How does a small helical protein grip a surface where oily and polar groups lie side by side? That was the problem posed by this site on a DUF1214 domain-containing protein from Pseudomonadota. It offered an aliphatic helical face next to strands bearing aromatic rings, hydroxyls and arginine, and any polar group covered by a binder would need something in exchange for its lost water.

The target sequence was: MLVARGLEASGVRNGPWNTNTAIGSDAADPWTRAAVAVGGLLALSSREALYWTAFVDSAGERLTSGCRYEIRGRDPGARWWSLTAYGADHFLIANPARRYSWTAASVAREPDGGFVIAAGGAPDARNPLPVGEPTARAPFSLTLRLYEPSRETLADPARAGLPTIERGACQ

The starting binder, 67 residues long, was: MTPLEELIAEKSNATDEIDKRFMKRAIEVYELIKEAKKEAPGEAIEIQKLFNNLEDIIQYHFDIRAQ

Backbone model:
């Protein structure tokens, strides 16, 4: 069964997004065994996934709960995708709405088929994604997971049409 | 309960045979990650990423199946 694959260990950059997942072959330790098992579960659903992480916005500035962001895109060359916010500790960010992610299936679409996710936006914003309290000014990251990426995306991930992350107002 | 634990609990009520078989394997994987967490405490960040990935794979499975 195939394990989820990133590109080589040096990673690939696409705007603010980075993939640095290399498939490890060191099978001796428990982490590797668990990682292989997670990848094998993908074989029941699909053969491949491509994961992207952003720690910065499209201008290269660090993501912080002190600012609002518009995450704007179209479908990123995969059958299914999810966008999830994580704290600096890599845990989901607790929030009263229990909103942790948006997916290809759940996101409200613009008339042209694209989307805008409002990270740090008000609860009544379109596709709001809580990222922590503004006064905490806490760093956060975004993980974009692509499942069943297109052949084109796998061949040239640096040029895949990934969402932009544009910073708005800050406190 | 963590969001992953809640998702597992929710999806374990599946009645379709394919979904039941998927969840049986997903729970086995969840237990393997917990085992790795106990055996490799110096890999805490990487272990948490595996939990996060498992959560998303479960969500993906059921979203695709609902189409």
């Amino acid at each position: 069964m195939l394990v989820a694959r990133g590109l080589e260990a040096s990673g690939v950059r696409n705007g603010p997004w980075n993939t640095n997942t290399a498939i490890g072959s060191d099978a001796a330790d428990p982490w590797t065994r668990a990682a292989v098992a997670v990848g094998g579960l993908l074989a029941l659903s699909s053969r491949e996934a491509l994961y992207w992480t952003a720690f910065v916005d499209s201008a290269g500035e660090r993501l912080t709960s002190g600012c609002r962001y518009e995450i704007r895109g179209r479908d990123p060359g995969a059958r299914w995708w999810s966008l999830t916010a994580y704290g600096a500790d890599h845990f989901l960010i607790a929030n009263p709405a229990r909103r942790y992610s948006w997916t290809a299936a759940s996101v409200a679409r613009e008339p042209d088929g694209g989307f805008v996710i409002a990270a740090g936006g008000a609860p009544d914003a379109r596709n709001p994604l809580p990222v922590g309290e503004p006064t905490a000014r806490a760093p956060f990251s975004l993980t974009l997971r692509l499942y069943e990426p297109s052949r084109e995306t796998l061949a040239d991930p640096a040029r895949a049409g990934l969402p932009t992350i544009e910073r708005g107002a800050c406190q | 309960m963590t969001p992953l634990e809640e998702l597992i609990a929710e999806k374990s009520n599946a009645t379709d045979e394919i979904d039941k078989r998927f969840m049986k394997r997903a729970i086995e994987v969840y237990e393997l990650i917990k085992e790795a967490k106990k055996e490799a405490p110096g890999e805490a960040i990487e272990i948490q990423k595996l939990f996060n990935n498992l959560e998303d794979i479960i969500q993906y499975h059921f979203d695709i199946r609902a189409q």

The binder's second helix lay along the target's helical face, while its third reached across to the strands. All structures and binding effects here came from computational prediction, and none from an experiment. Each design was built on, and compared with, the best one so far, which I'll call the parent sequence.

## Design 1: L32I

Predicted binding by the L32I variant resembled that of the parent sequence. Leu32, on the binder's second helix, had only grazed the target's Ala34 and Ala37. Isoleucine settled against both, but that closer fit brought no evident benefit, and leucine stayed.

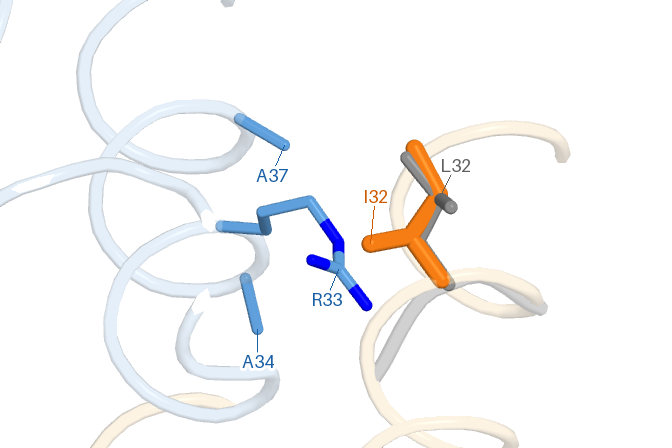
L32I is shown near target Arg33, Ala34 and Ala37, with the old side chain gray, the new one orange and target residues blue. The close-ups each come from a single predicted structure, whose polar contacts are dashed; a bond that most other predictions lack is treated as absent in the text.

## Design 2: D56A

With D56A applied, predicted binding went up. Asp56, on the binder's third helix, had looked well placed, lying against the target's Trp80, hydrogen bonding to Ser82 and Tyr147, and forming a salt bridge with Arg145. Alanine kept only a contact with Arg145, while the binder's Ile57 gained one with target Val38. Perhaps those polar bonds had not repaid the cost of stripping water from a carboxylate. D56A was carried forward.

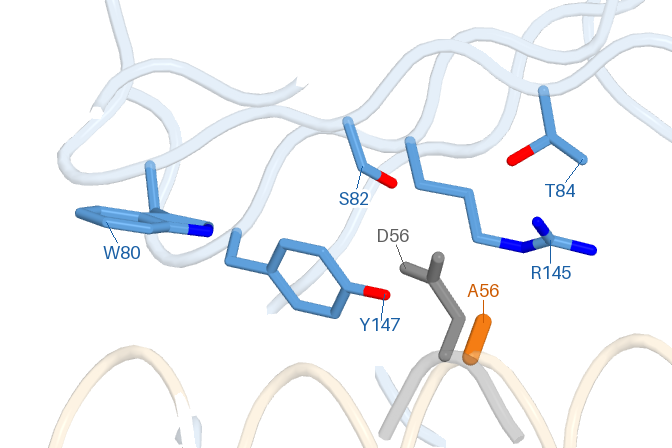
D56A is shown with target Trp80, Ser82, Arg145 and Tyr147.

## Design 3: Y60S

The Y60S variant's predicted affinity decreased sharply. One turn further along, the binder's Tyr60 had spanned the target's Ser45, Ser46, Trp80 and Tyr147. Serine still met the aromatic pair but no longer reached the serines. The ring apparently filled space that a small hydroxyl side chain could not, and tyrosine was retained.

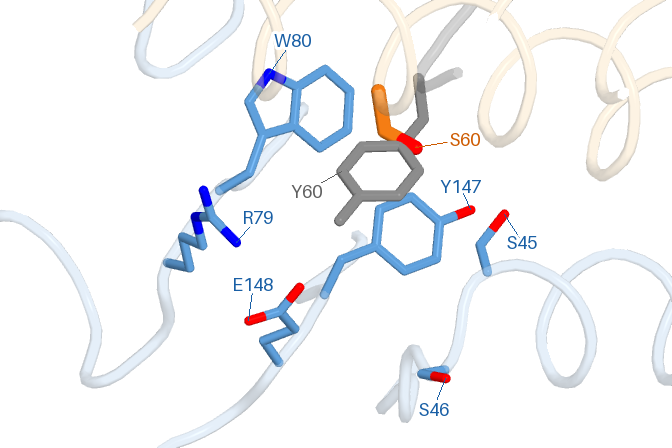
Y60S is shown with target Ser45, Ser46, Trp80 and Tyr147.

## Design 4: D63P

When D63P was made, modelled recognition of the target deteriorated severely. Asp63, late in the binder's third helix, had rested against target Trp80. The proline variant could not be placed reliably, so I have no new contacts to describe. Proline removed the carboxylate and also tends to disrupt helices, and either could have mattered. The change was dropped.

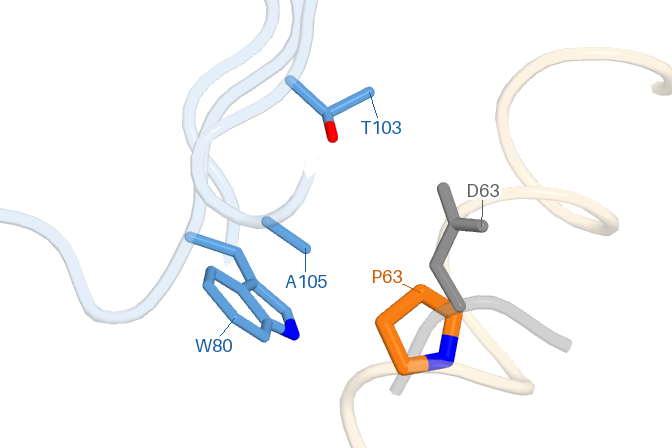
D63P is shown near target Trp80, Thr103 and Ala105.

## Design 5: I45F/E55Y

Set against the parent sequence, I45F/E55Y came out better in predicted binding. Both changes were on the binder's third helix. Phe45 met the target's His90, as isoleucine had, while Tyr55 lay against target Leu92, which glutamate had only brushed. The binder's Gln59 also gained a hydrogen bond to target Ser101. An aromatic ring is a natural cover for leucine, but this design alone could not apportion the credit. Both changes were kept.

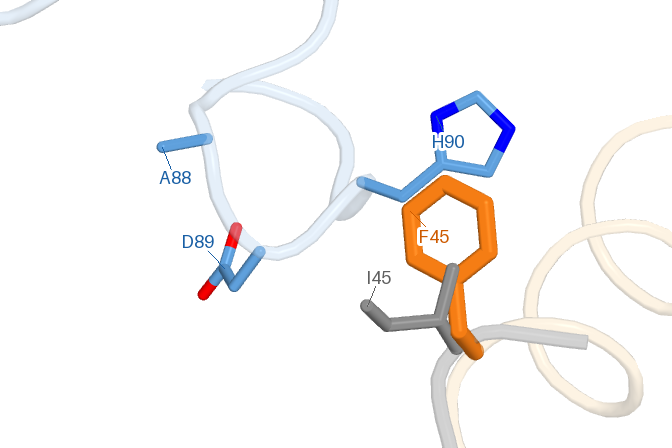
The I45F change is shown with target Ala88, Asp89 and His90.

## Design 6: N53D

N53D reinforced the predicted interaction. The binder's Asn53 had sat against target Tyr51 and hydrogen bonded to Arg145. Aspartate, nearly identical in shape, preserved the tyrosine contact and turned that bond into a salt bridge. The gain plausibly came from adding a complementary charge where the geometry already fitted. N53D joined the parent sequence.

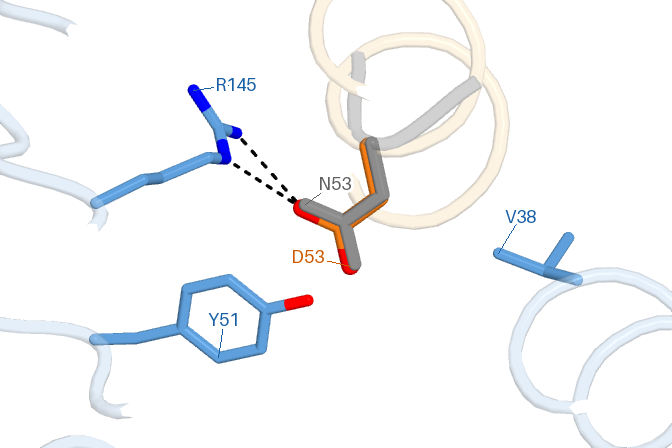
N53D is shown with target Val38, Tyr51 and Arg145.

## Design 7: D63Q

Predicted binding by the D63Q variant trailed far behind that of the parent sequence. By now the binder's Asp63 hydrogen bonded to target Trp80 and Thr103 and touched Ala105. Glutamine kept the threonine bond but lost the tryptophan bond and the alanine contact, and binder residues 57, 59 and 60 shed contacts too. A longer, neutral side chain seemed unable to hold this end of the helix in place. Aspartate stayed.

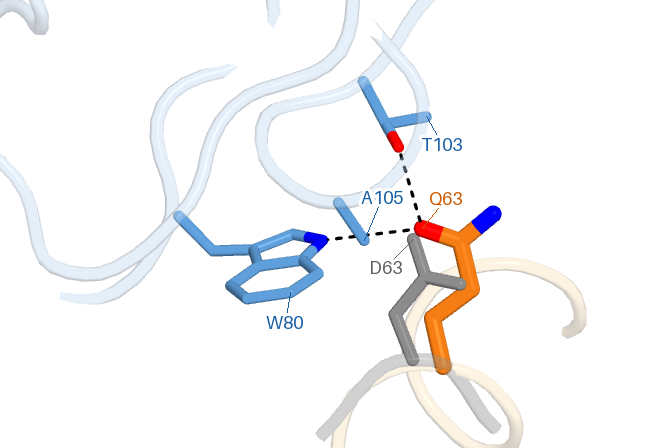
D63Q is shown with target Trp80, Thr103 and Ala105.

## Design 8: N52L

With N52L in place, predicted binding went down steeply. Asn52, on the binder's third helix, had lain against target Tyr86 and hydrogen bonded to the backbone of His90. Leucine kept the tyrosine contact and added Leu92, but could not make that bond. Extra nonpolar contact was probably a poor trade for a satisfied backbone group, and the change was discarded.

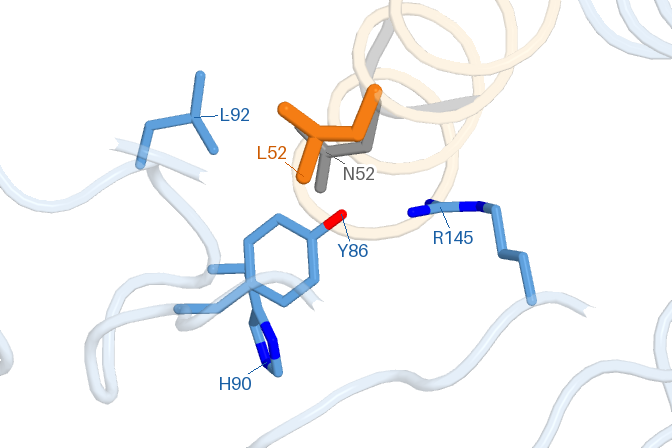
N52L is shown with target Tyr86, His90, Leu92 and Arg145.

## Design 9: Q48F

The Q48F variant's computed affinity decreased. The binder's Gln48 had touched the target's His90 and Phe91, and phenylalanine met the same partners. Neighbouring Lys49 on the binder lost touch with His90, but the contacts offered no clear explanation. Putting a ring beside other rings was not enough, and glutamine remained.

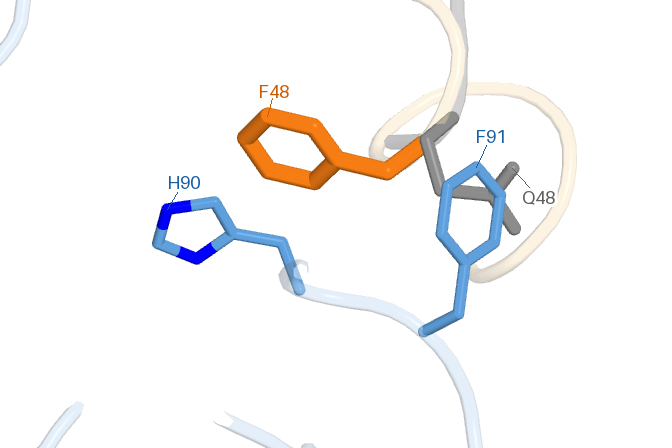
Q48F is shown with target His90 and Phe91.

## Design 10: L54Y

Once L54Y was made, predicted recognition deteriorated. Leu54, on the binder's third helix, had scarcely reached target Leu41. Tyrosine made fuller contact, as did the binder's Ala26, while Lys49 again left target His90. The larger ring may have disturbed the way the binder's helices sat together, though the contacts did not establish that. Leucine was retained.

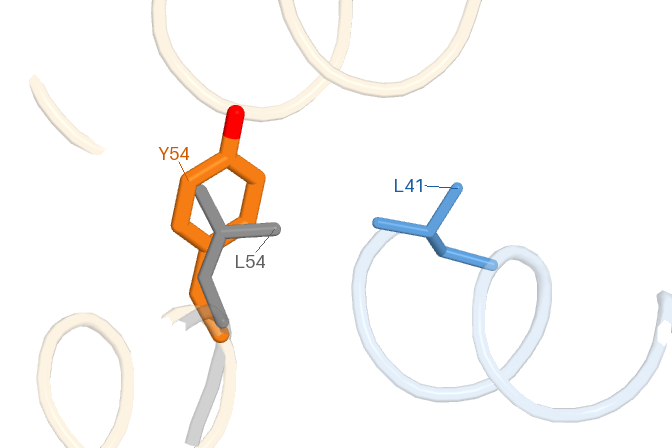
L54Y is shown with target Leu41.

## Design 11: E46L

E46L and the parent sequence were equivalent in predicted binding. Glu46, early in the binder's third helix, had leaned on target Trp31, and leucine did likewise, suggesting that the charge mattered little. The contact between binder Lys49 and target His90 vanished here too, so its loss was a weak explanation for the earlier declines. Glutamate stayed.

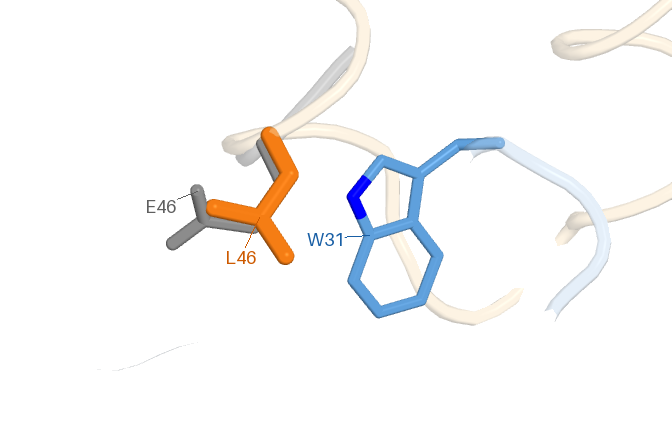
E46L is shown with target Trp31.

## Design 12: F45I

F45I left the modelled interaction essentially undisturbed. This restored the binder's original isoleucine, which contacted target His90 just as phenylalanine had. Since the ring was dispensable here, E55Y became the likelier source of the gain in design 5. With nothing won by reverting, the parent sequence kept Phe45.

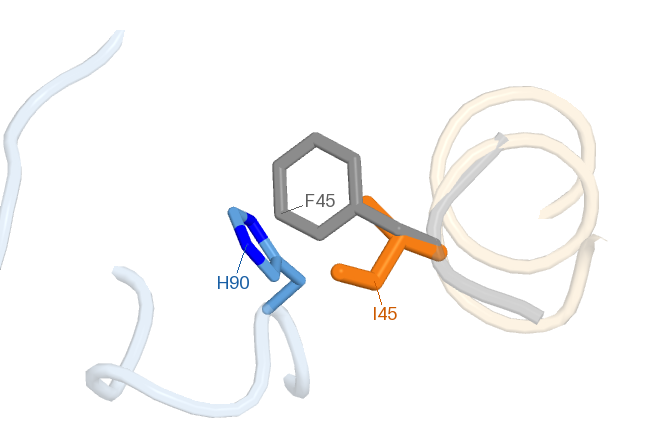
F45I is shown with target His90.

## Design 13: A56W

Predicted binding by the A56W variant fell far short of that of the parent sequence. The binder's Ala56 had touched only target Arg145. Tryptophan also reached Trp80, Ser82, Ser101 and Thr103, and hydrogen bonded to Thr84. Yet the binder's Pro3, Tyr55 and Ile57 lost their contacts with target Tyr100, Leu92 and Tyr147, respectively. I would infer that the indole wedged the surfaces apart, and alanine stayed.

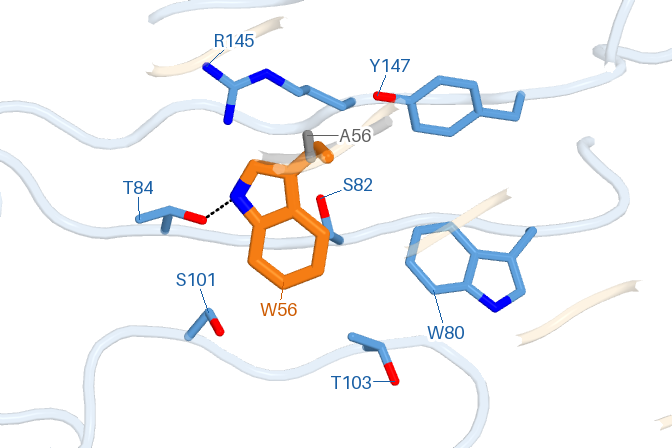
A56W is shown with target Trp80, Ser82, Thr84, Ser101, Thr103, Arg145 and Tyr147.

## Design 14: Q59L/Y60K

With Q59L/Y60K applied, predicted binding dropped heavily. The binder's Leu59 touched target Thr103, giving up glutamine's Trp80 contact and Ser101 hydrogen bond. Lys60 bonded to target Ser45 and Ser46 and stayed beside Trp80 and Tyr147, but lost tyrosine's contact with Leu42 and its hydrogen bond to Glu148. The binder's Asp63 also lost its bond to Trp80. The result fitted a need for the ring at 60, although either change could have contributed. Neither was kept.

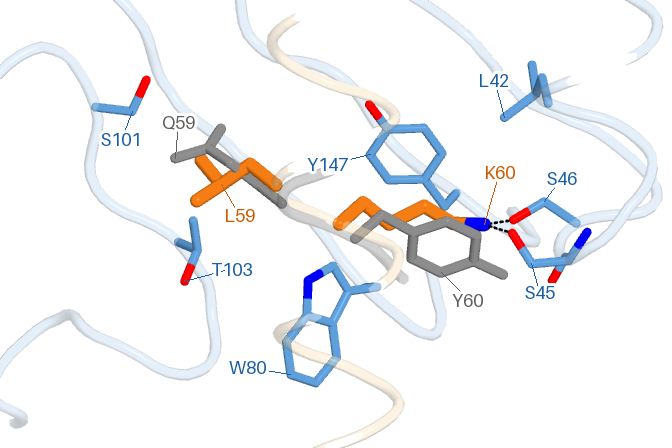
Y60K and Q59L are shown with target Leu42, Ser45, Ser46, Trp80, Ser101, Thr103 and Tyr147.

## Design 15: D53S

The D53S variant's expected affinity decreased. The binder's Asp53 had rested on target Tyr51 and paired with Arg145, whereas serine, shorter and uncharged, hardly reached either. Together with design 6, this suggested that both reach and negative charge counted here. Aspartate remained.

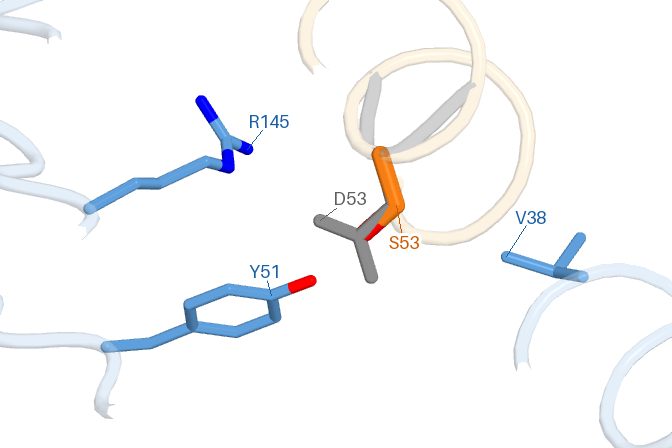
D53S is shown with target Val38, Tyr51 and Arg145.

## Design 16: D63G

On making D63G, predicted recognition deteriorated greatly. Glycine gave up the binder's hydrogen bonds to target Trp80 and Thr103, leaving only a glancing contact with the tryptophan. Binder Ile57 and Gln59 lost contacts as well. Glycine's flexibility may have hurt, but helix-friendly glutamine had also fared badly, which pointed to the short carboxylate itself. Asp63 was retained.

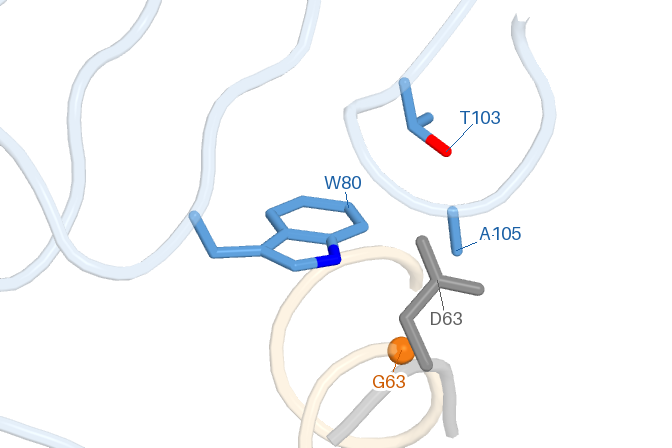
D63G is shown with target Trp80, Thr103 and Ala105.

## Design 17: E35W/A56D

Compared with the parent sequence, E35W/A56D was worse in predicted binding. On the binder's second helix, Trp35 reached target Pro30 and Arg33, where glutamate had made no lasting contact. Asp56 recovered its bonds to target Ser82, Tyr147 and Arg145, but binder Ile57 lost Val38 and Tyr147. Design 2 made the aspartate the natural suspect, although the tryptophan's effect was never separated. Both changes were dropped.

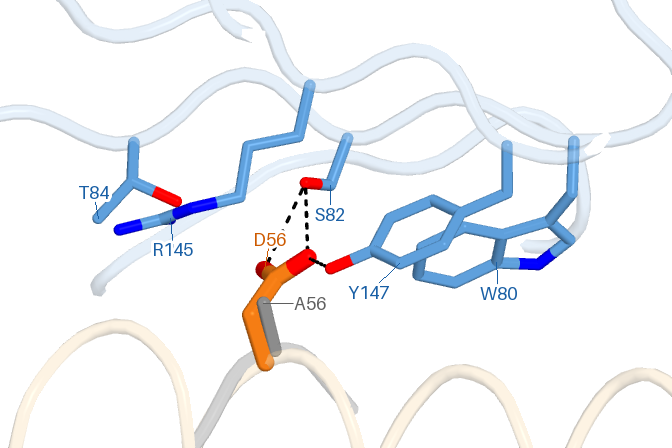
The A56D change is shown with target Trp80, Ser82, Thr84, Arg145 and Tyr147.

## Design 18: A26E

A26E badly undermined the predicted interaction. Ala26, on the binder's second helix, had just skimmed target Leu41. Glutamate pressed against that leucine, while binder Phe22 lost it and Ile57 lost Val38. New contacts elsewhere did not compensate. A charged group probably sat poorly on this oily patch, and alanine stayed.

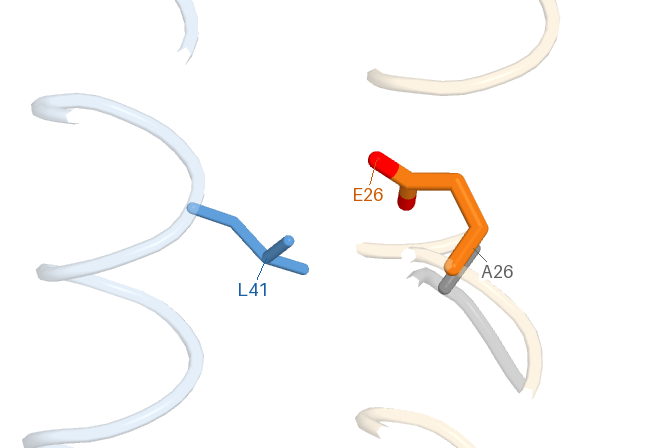
A26E is shown with target Leu41.

## Design 19: L32E

Predicted binding by the L32E variant resembled that of the parent sequence. Like leucine, glutamate at binder position 32 only brushed target Arg33, Ala34 and Ala37, and it formed no salt bridge. This position seemed peripheral enough to tolerate either chemistry. Leucine was kept.

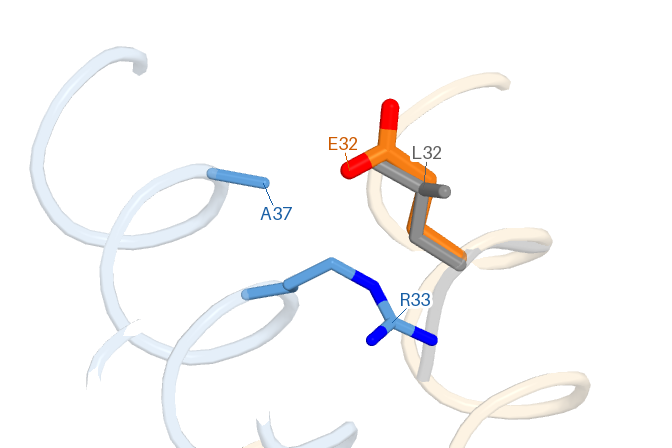
L32E is shown with target Arg33 and Ala37.

## What the target asked for

The best sequence overall was design 6, carrying I45F/N53D/E55Y/D56A. Its interface was modelled with confidence, and its predicted binding was far better than that of the starting binder.

Its sequence was: MTPLEELIAEKSNATDEIDKRFMKRAIEVYELIKEAKKEAPGEAFEIQKLFNDLYAIIQYHFDIRAQ

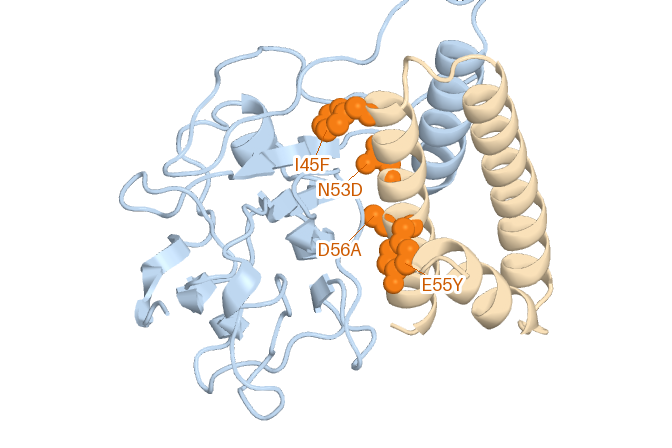
The final complex is shown with the target pale blue, the binder pale orange and side chains that differ from the start as orange spheres.

The predictions favored a third helix with precisely placed polar groups: Asn52 for the target's His90 backbone, Asp53 for Arg145, and Asp63 for Trp80 and Thr103. They favored Tyr60 between the target's Ser45 loop region and its aromatic strands, probably Tyr55 over Leu92, and a small, neutral alanine at 56. The binder's Phe22, Val29, Ile33, Leu50 and Ile57 covered the target's oily helical face, though they were never varied. Binder positions 32, 45 and 46 tolerated the alternatives tried.

The predictions disfavored a carboxylate or great bulk at binder position 56, glutamate at 26, the aromatic replacements at 48 and 54, and giving up the side chains at 52, 53, 60 or 63. Extra contacts often accompanied weaker predicted binding, so what this site appeared to reward was a side chain that fitted without dislodging its neighbours.